# Substitutions in a nanobody directed at a DUF4398 domain-containing protein

The target is a DUF4398 domain-containing protein from a Porphyromonadaceae bacterium.

Target sequence: MKKMTGLSMVLAGYFLMISCGGIDSDAKKAAELTNQSIRQSVDLELEKSQKTYHKAQALIEKHKNTKTWNEFNRLYKMYRDQEKASPEP

Starting nanobody, numbered sequentially along the chain: QVQLVESGGGLVQAGGSLRLSCAASGYTSSIYLMGWYRQAPGKERELVAGIYTSTGSTYYADSVKGRFTISRDNAKNTVYLQMNSLKPEDTAVYYCAAFTMGDDIHLYWGQGTQVTVSS

This is the structural model for those sequences.
Amino acid sequence: MKKMTGLSMVLAGYFLMISCGGIDSDAKKAAELTNQSIRQSVDLELEKSQKTYHKAQALIEKHKNTKTWNEFNRLYKMYRDQEKASPEP
Amino acid sequence: QVQLVESGGGLVQAGGSLRLSCAASGYTSSIYLMGWYRQAPGKERELVAGIYTSTGSTYYADSVKGRFTISRDNAKNTVYLQMNSLKPEDTAVYYCAAFTMGDDIHLYWGQGTQVTVSS
């Protein structure tokens, strides 16, 4: 009884989070980081911008050349392009 | 990899107008943002206006809102800055900027074009 409960819950929860929520949340976070990097570049904070962009690239590379790429990339572009036009200096 | 050529600068009286152009050439497909910065003598280079190439969304420095308009001709990879109601404090060298996104973010500058607003 306890073996089935522990193993099944952990694997199912982890698998669902990684498989379903991971693409959307990764795409959203990568887009946020990309837009943050752009704002830092606009403010000519180029060293900060590059560090922030490398964090976004880590999420992008996680999905690149995988079966999740097309859905990830579509969501990434969608979230990236939704940024409000009111950046803070 | 990206070359930017500004034009349209010059001398104008306060209250007048100028239109700046910036033509991008080279590896332009990776450009995601183009904009204008300016630098007055003894001051830091500052943002004026920008436009996202994917959405056409624009942004402006507070000092130019309502007076300046940025626009883009996608077919020619050219951005424009329409400057109206010019003031002496708008006097500066105006630089076109392009931001590319690939393995890294890169920033490219034009050579600059002088705008002088006389009172």

All structures and binding effects described here are computed rather than measured.

## Y32N + M101F + D104G

In the starting nanobody, CDR1 Tyr32 rests against target Ile38. In CDR3, Met101 contacts target Thr34, Ile38 and Tyr53, while Asp104 hydrogen-bonds to target Gln50 and His54. The variant carrying all three substitutions outperforms the starting design in predicted binding and becomes the working design.

Asn32 makes no lasting contact, Phe101 lies against target Ile38 and Tyr53, and Gly104 only grazes the surface. Binder Ile105 gains packing with target Gln50, while binder Asp103 loses a backbone hydrogen bond to target Gln57. A rigid ring may suit this hydrophobic patch better than flexible methionine, but the three contributions cannot be separated.

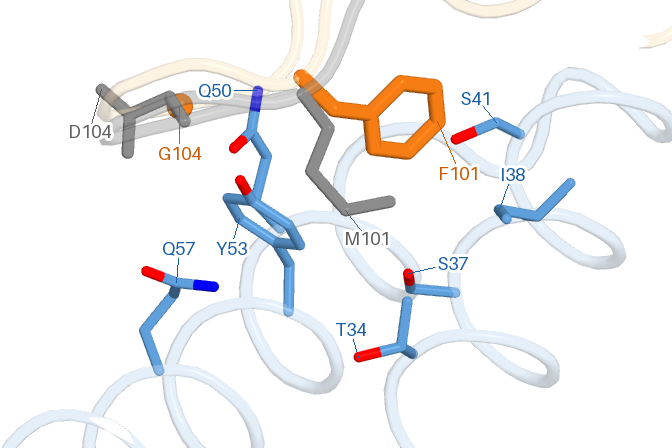
M101F and D104G near target Ile38, Gln50 and Tyr53, with old side chains gray, new ones orange and target residues blue. Here and below, any dashes link polar atoms that lie close in one sampled model; a bond that most other predictions lack is treated as absent in the text.

## S57L + F101L + G104I

CDR2 Ser57 skims target Lys84 and Ala85, Phe101 meets target Ile38 and Tyr53, and Gly104 grazes target Gln50 and Tyr53. With these three replaced, predicted target engagement is reduced relative to the working design.

Leu57 reaches target Ala85, Leu101 keeps the ring's partners, and Ile104 adds little. Binder Ile105 trades packing against target Ser49 and Gln50 for Ser37, suggesting that CDR3 sits less favorably.

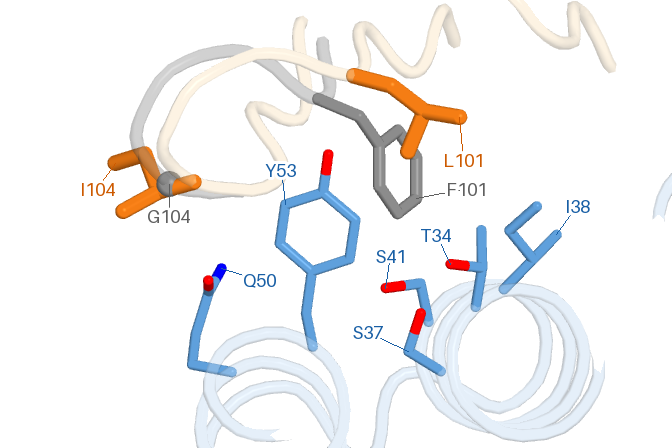
F101L and G104I beside target Ile38, Gln50 and Tyr53.

## Y52R

Binder Tyr52, in CDR2, leans on target Ile38. Should Y52R be made, recognition of the target is predicted to improve, and this variant becomes the working design.

Arg52 retains that contact and adds a hydrogen bond to target Asn35 and a salt bridge to target Glu83. Binder Thr55, Ser57 and Phe99 also gain contact with target Asp81, Ala85 and Leu44, respectively. Arginine probably fits because its aliphatic stem covers a nonpolar surface while its charged tip reaches polar partners.

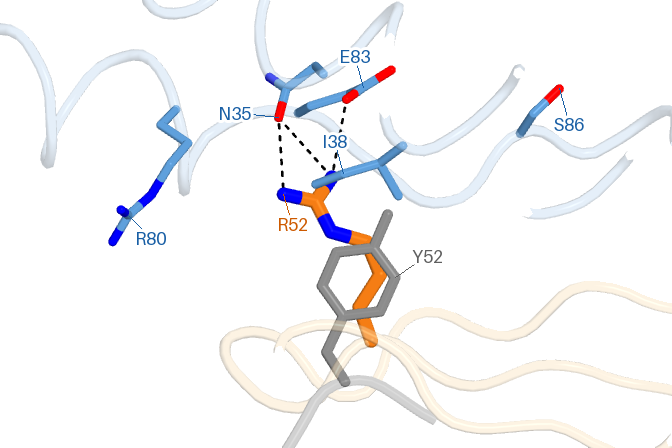
Y52R among target Asn35, Ile38 and Glu83.

## F99I

Binder Phe99, in CDR3, contacts target Ser41 and Leu44. With F99I, the modelled nanobody grips the target far less well than the working design.

Ile99 keeps target Ser41 but loses Leu44. The shorter, branched side chain apparently cannot span the surface that the ring covers.

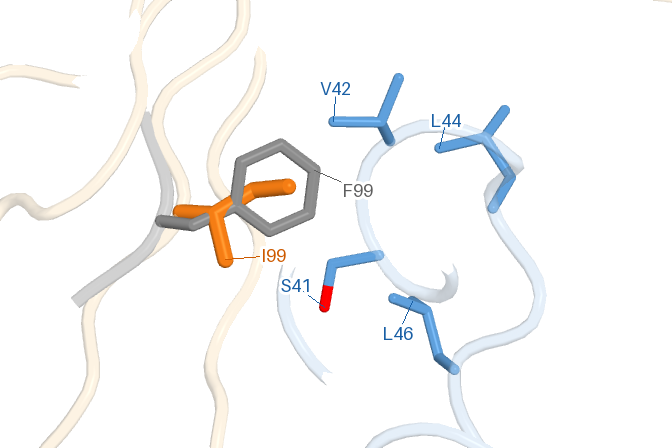
F99I with target Ser41, Val42, Leu44 and Leu46.

## L33G + T55A + F99Y

CDR1 Leu33 nestles against target Ile38, Ser41 and Val42. CDR2 Thr55 meets target Asp81, and Phe99 spans target Ser41 and Leu44. For this triple substitution, the model expects binding to fall sharply below that of the working design.

The variant cannot be placed reliably on the target, so its contacts are unknown. Removing the leucine side chain could leave a hydrophobic cavity, although either accompanying change may contribute.

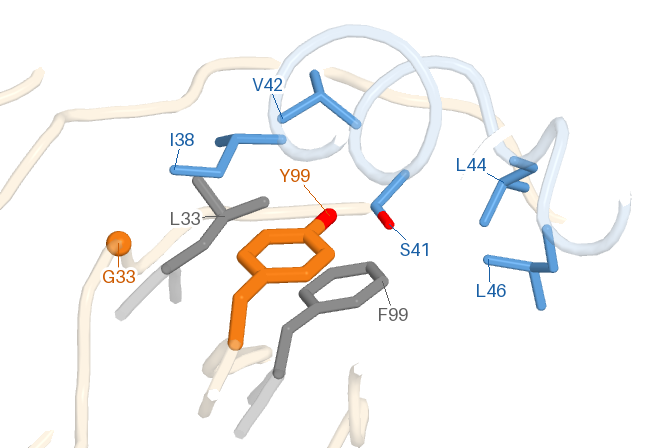
F99Y and L33G near target Ile38, Ser41, Val42 and Leu44.

## L33I + F101M + G104D

Binder Leu33 and Phe101 share target Ile38, with the former also touching target Ser41 and Val42 and the latter Tyr53. Gly104 brushes target Gln50, Tyr53 and Gln57. In predicted binding, this variant is severely impaired relative to the working design.

No dependable binding geometry emerges to explain the loss. Two substitutions restore starting residues, and the third moves a side-chain branch closer to the backbone, which might disturb packing.

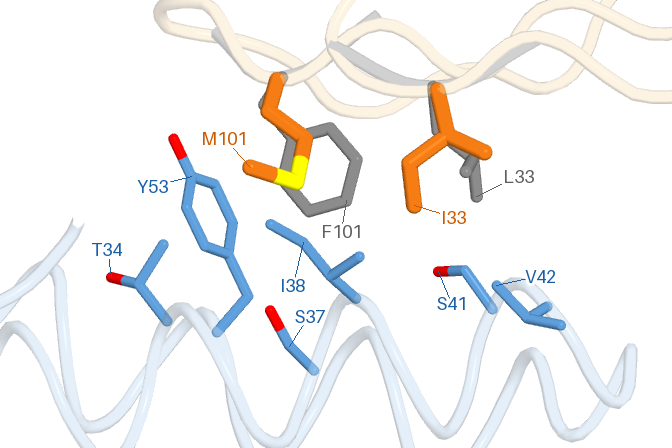
F101M and L33I, laid onto the earlier design's pose, beside target Ile38, Val42 and Tyr53.

## T58Y + F99I + F101Y

CDR2 Thr58 lightly touches target Ala85, Phe99 contacts target Ser41 and Leu44, and Phe101 contacts target Ile38 and Tyr53. The variant replacing all three underperforms the working design in computed binding.

Tyr58 forms a backbone-to-backbone hydrogen bond with target Ser86 and rests against Glu88. Tyr101 keeps the earlier packing and hydrogen-bonds to target Ser37, Ser41, Ser49 and the Ile38 backbone. Binder Asn32 also reaches target Ile38, but Ile99 again misses target Leu44. The new bonds may not repay that loss, since buried polar groups must first give up their bonds to water.

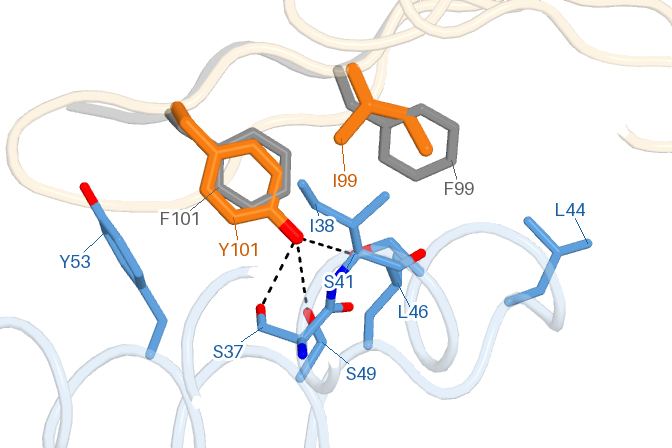
F101Y and F99I among target Ser37, Ser41, Leu44, Ser49 and Tyr53.

## N32Y + R52Y + D103P

Binder Asn32 has no stable partner, Arg52 engages target Asn35, Ile38 and Glu83, and CDR3 Asp103 again has its backbone hydrogen bond to target Gln57 in the working design. With these substitutions, modelled engagement is greatly reduced.

Both tyrosines touch target Ile38, and Tyr52 hydrogen-bonds to the backbone of target Ala85, but the salt bridge disappears. Pro103 makes only glancing contact, and binder Leu33, Phe99 and Ile105 each lose some packing. Removing the charge and constraining CDR3 with proline are both plausible causes.

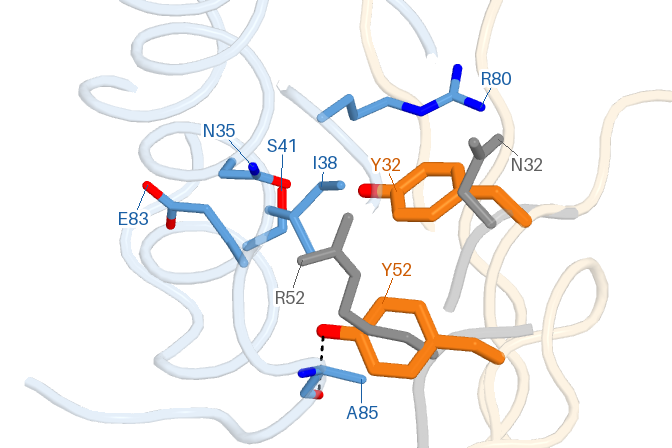
R52Y and N32Y with target Asn35, Ile38, Glu83 and Ala85.

## L33F

Binder Leu33 fits against Ile38, Ser41 and Val42 on one face of a target helix. Should it become phenylalanine, recognition is expected to deteriorate relative to the working design.

Phe33 retains only target Val42. Binder Phe99 shifts from target Leu44 to Val42, and Phe101 gains target Ser37, but binder Tyr59 loses target Val42 and Arg52 loses its salt bridge. The ring seems too bulky to fit without displacing its neighbors.

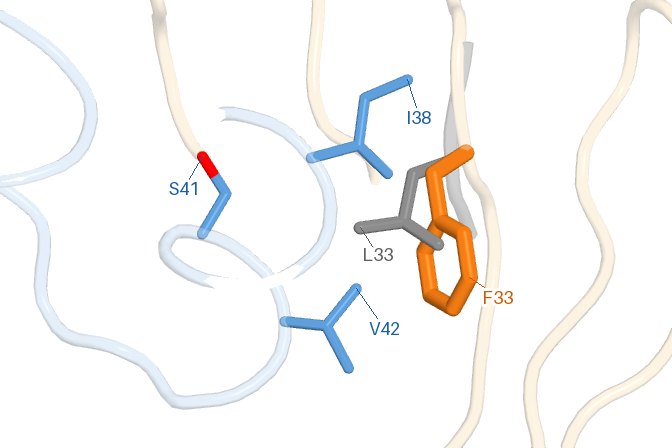
L33F against target Ile38, Ser41 and Val42.

## S57Y

Binder Ser57 rests against target Ala85. With S57Y, the nanobody is predicted to grip the target about as well as the working design, which keeps serine.

Tyr57 contacts both target Lys84 and Ala85. Covering more of this loop appears to offer little.

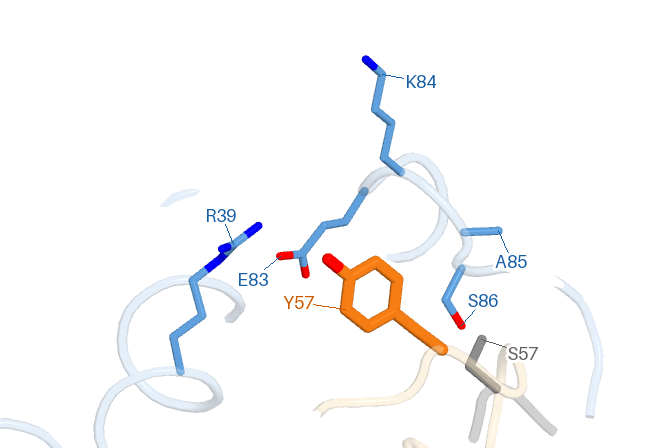
S57Y near target Glu83, Lys84 and Ala85.

## R52M

Binder Arg52 combines packing against target Ile38 with polar bonds to Asn35 and Glu83. For R52M, the model expects binding to fall far below that of the working design.

Met52 keeps only target Ile38, and the nanobody shifts. Binder Thr55 and Ser57 lose their packing, and Gly102 loses a backbone hydrogen bond to target Gln57. Methionine resembles arginine's stem, so the result suggests that the charged tip helps orient the binder.

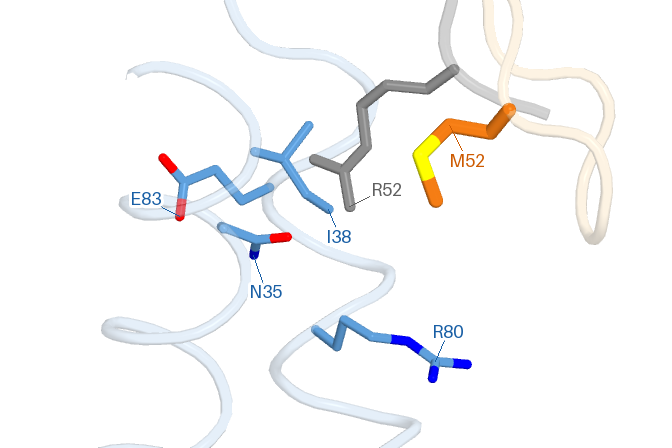
R52M beside target Asn35, Ile38 and Glu83.

## S57I

Isoleucine replaces binder Ser57, the small polar neighbor of target Ala85. In predicted binding, the variant is essentially unchanged, and the working design stands.

Ile57 contacts target Glu83 instead, apparently exchanging one modest loop contact for another.

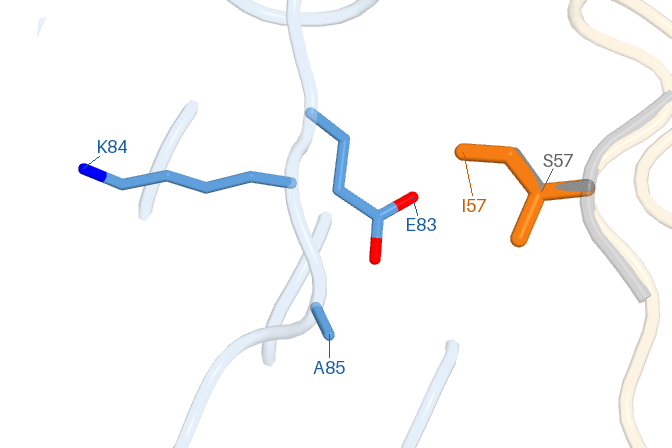
S57I with target Glu83, Lys84 and Ala85.

## R52H

Histidine replaces binder Arg52, which links target Asn35, Ile38 and Glu83. The variant's predicted binding underperforms the working design by a wide margin.

His52 touches target Ile38 and Lys84 but makes neither polar bond. Binder Thr55 loses target Asp81, and Gly102 and Asp103 lose their backbone bonds to target Gln57. Shorter and mostly uncharged at neutral pH, histidine probably cannot reproduce arginine's anchoring role.

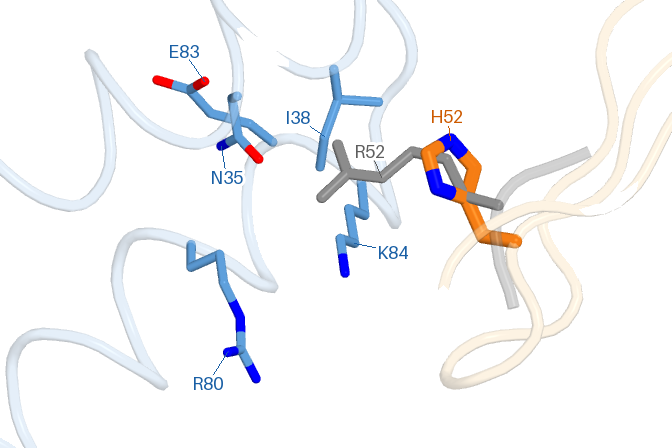
R52H among target Asn35, Ile38, Glu83 and Lys84.

## S54R + F101G + G104V

CDR2 Ser54 grazes target Asp81, Phe101 covers target Ile38 and Tyr53, and Gly104 skims target Gln50, Tyr53 and Gln57. With all three substituted, computed engagement is much reduced relative to the working design.

Arg54 finds no consistent partner, and Gly101 scarcely reaches target Tyr53. Val104 gains packing against target Gln50 as binder Ile105 loses it. The missing ring is a likely cause, although this variant does not isolate it.

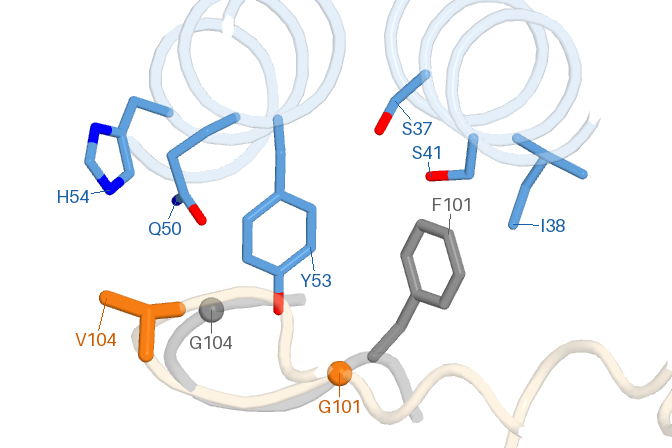
F101G and G104V near target Ile38, Gln50 and Tyr53.

## F101L

Here binder Phe101, which bridges target Ile38 and Tyr53, changes alone. Should F101L be made, predicted recognition deteriorates steeply from that of the working design.

The model settles on no reliable complex. Hydrophobicity alone seems insufficient, and the ring's size and flat face may matter. Leucine does keep both contacts alongside S57L + G104I, where the decline is smaller, so its cost probably depends on context.

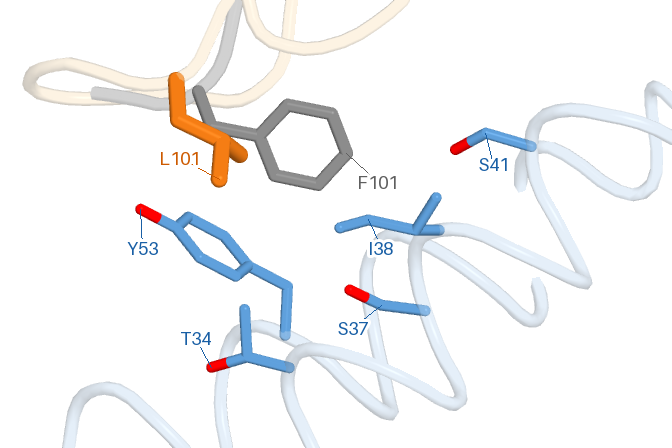
F101L, laid onto the earlier design's pose, with target Ser37, Ile38 and Tyr53.

## S57N

Asparagine replaces binder Ser57 at its contact with target Ala85. With S57N, the modelled grip is about the same, and the working design is retained.

Asn57 hydrogen-bonds to target Glu83. Competition from water may leave this bond with little net value.

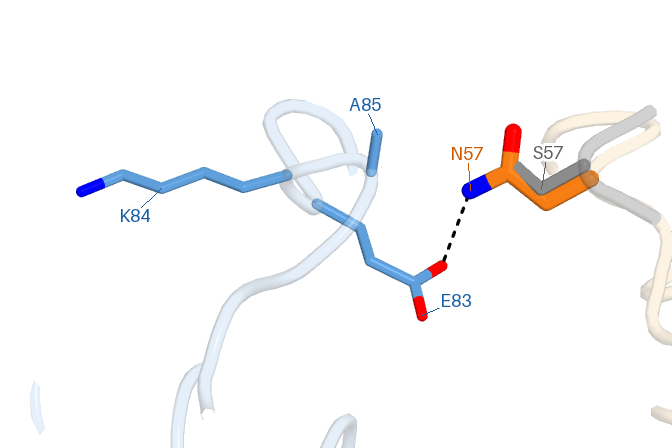
S57N beside target Glu83, Lys84 and Ala85.

## Y32N + Y52R + M101F + D104G: what the target asks of a binder

The best design carries these four substitutions and is predicted to bind far better than the starting nanobody, with a confidently modelled interface.

Final sequence: QVQLVESGGGLVQAGGSLRLSCAASGYTSSINLMGWYRQAPGKERELVAGIRTSTGSTYYADSVKGRFTISRDNAKNTVYLQMNSLKPEDTAVYYCAAFTFGDGIHLYWGQGTQVTVSS

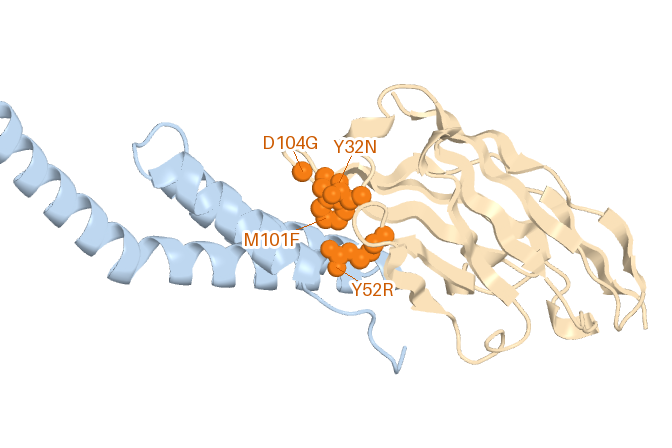
The whole final complex, with the target pale blue, the binder pale orange and side chains that differ from the start as orange spheres.

The predictions favor closely fitted hydrophobic cover for target Ile38, Val42, Leu44 and Tyr53. On the binder, this means leucine at 33 and phenylalanine at 99 and 101, together with arginine at 52 to reach target Asn35 and Glu83.

Binder Tyr37, Leu47, Tyr59 and Trp109 add contacts around target Val42 and Leu44, while Leu107 meets target Leu46. Binder Gly102 and Ile105 make backbone hydrogen bonds along the target helix bearing Gln50, Tyr53 and Gln57. None of these binder positions is varied, so their preferences remain untested. Binder position 57 accepts tyrosine, isoleucine or asparagine without clear gain.

The predictions disfavor replacing either phenylalanine with a smaller aliphatic residue, crowding position 33 with a ring, or removing the long, positively charged side chain at 52. They also favor preserving the central packing over adding hydrogen bonds at its expense.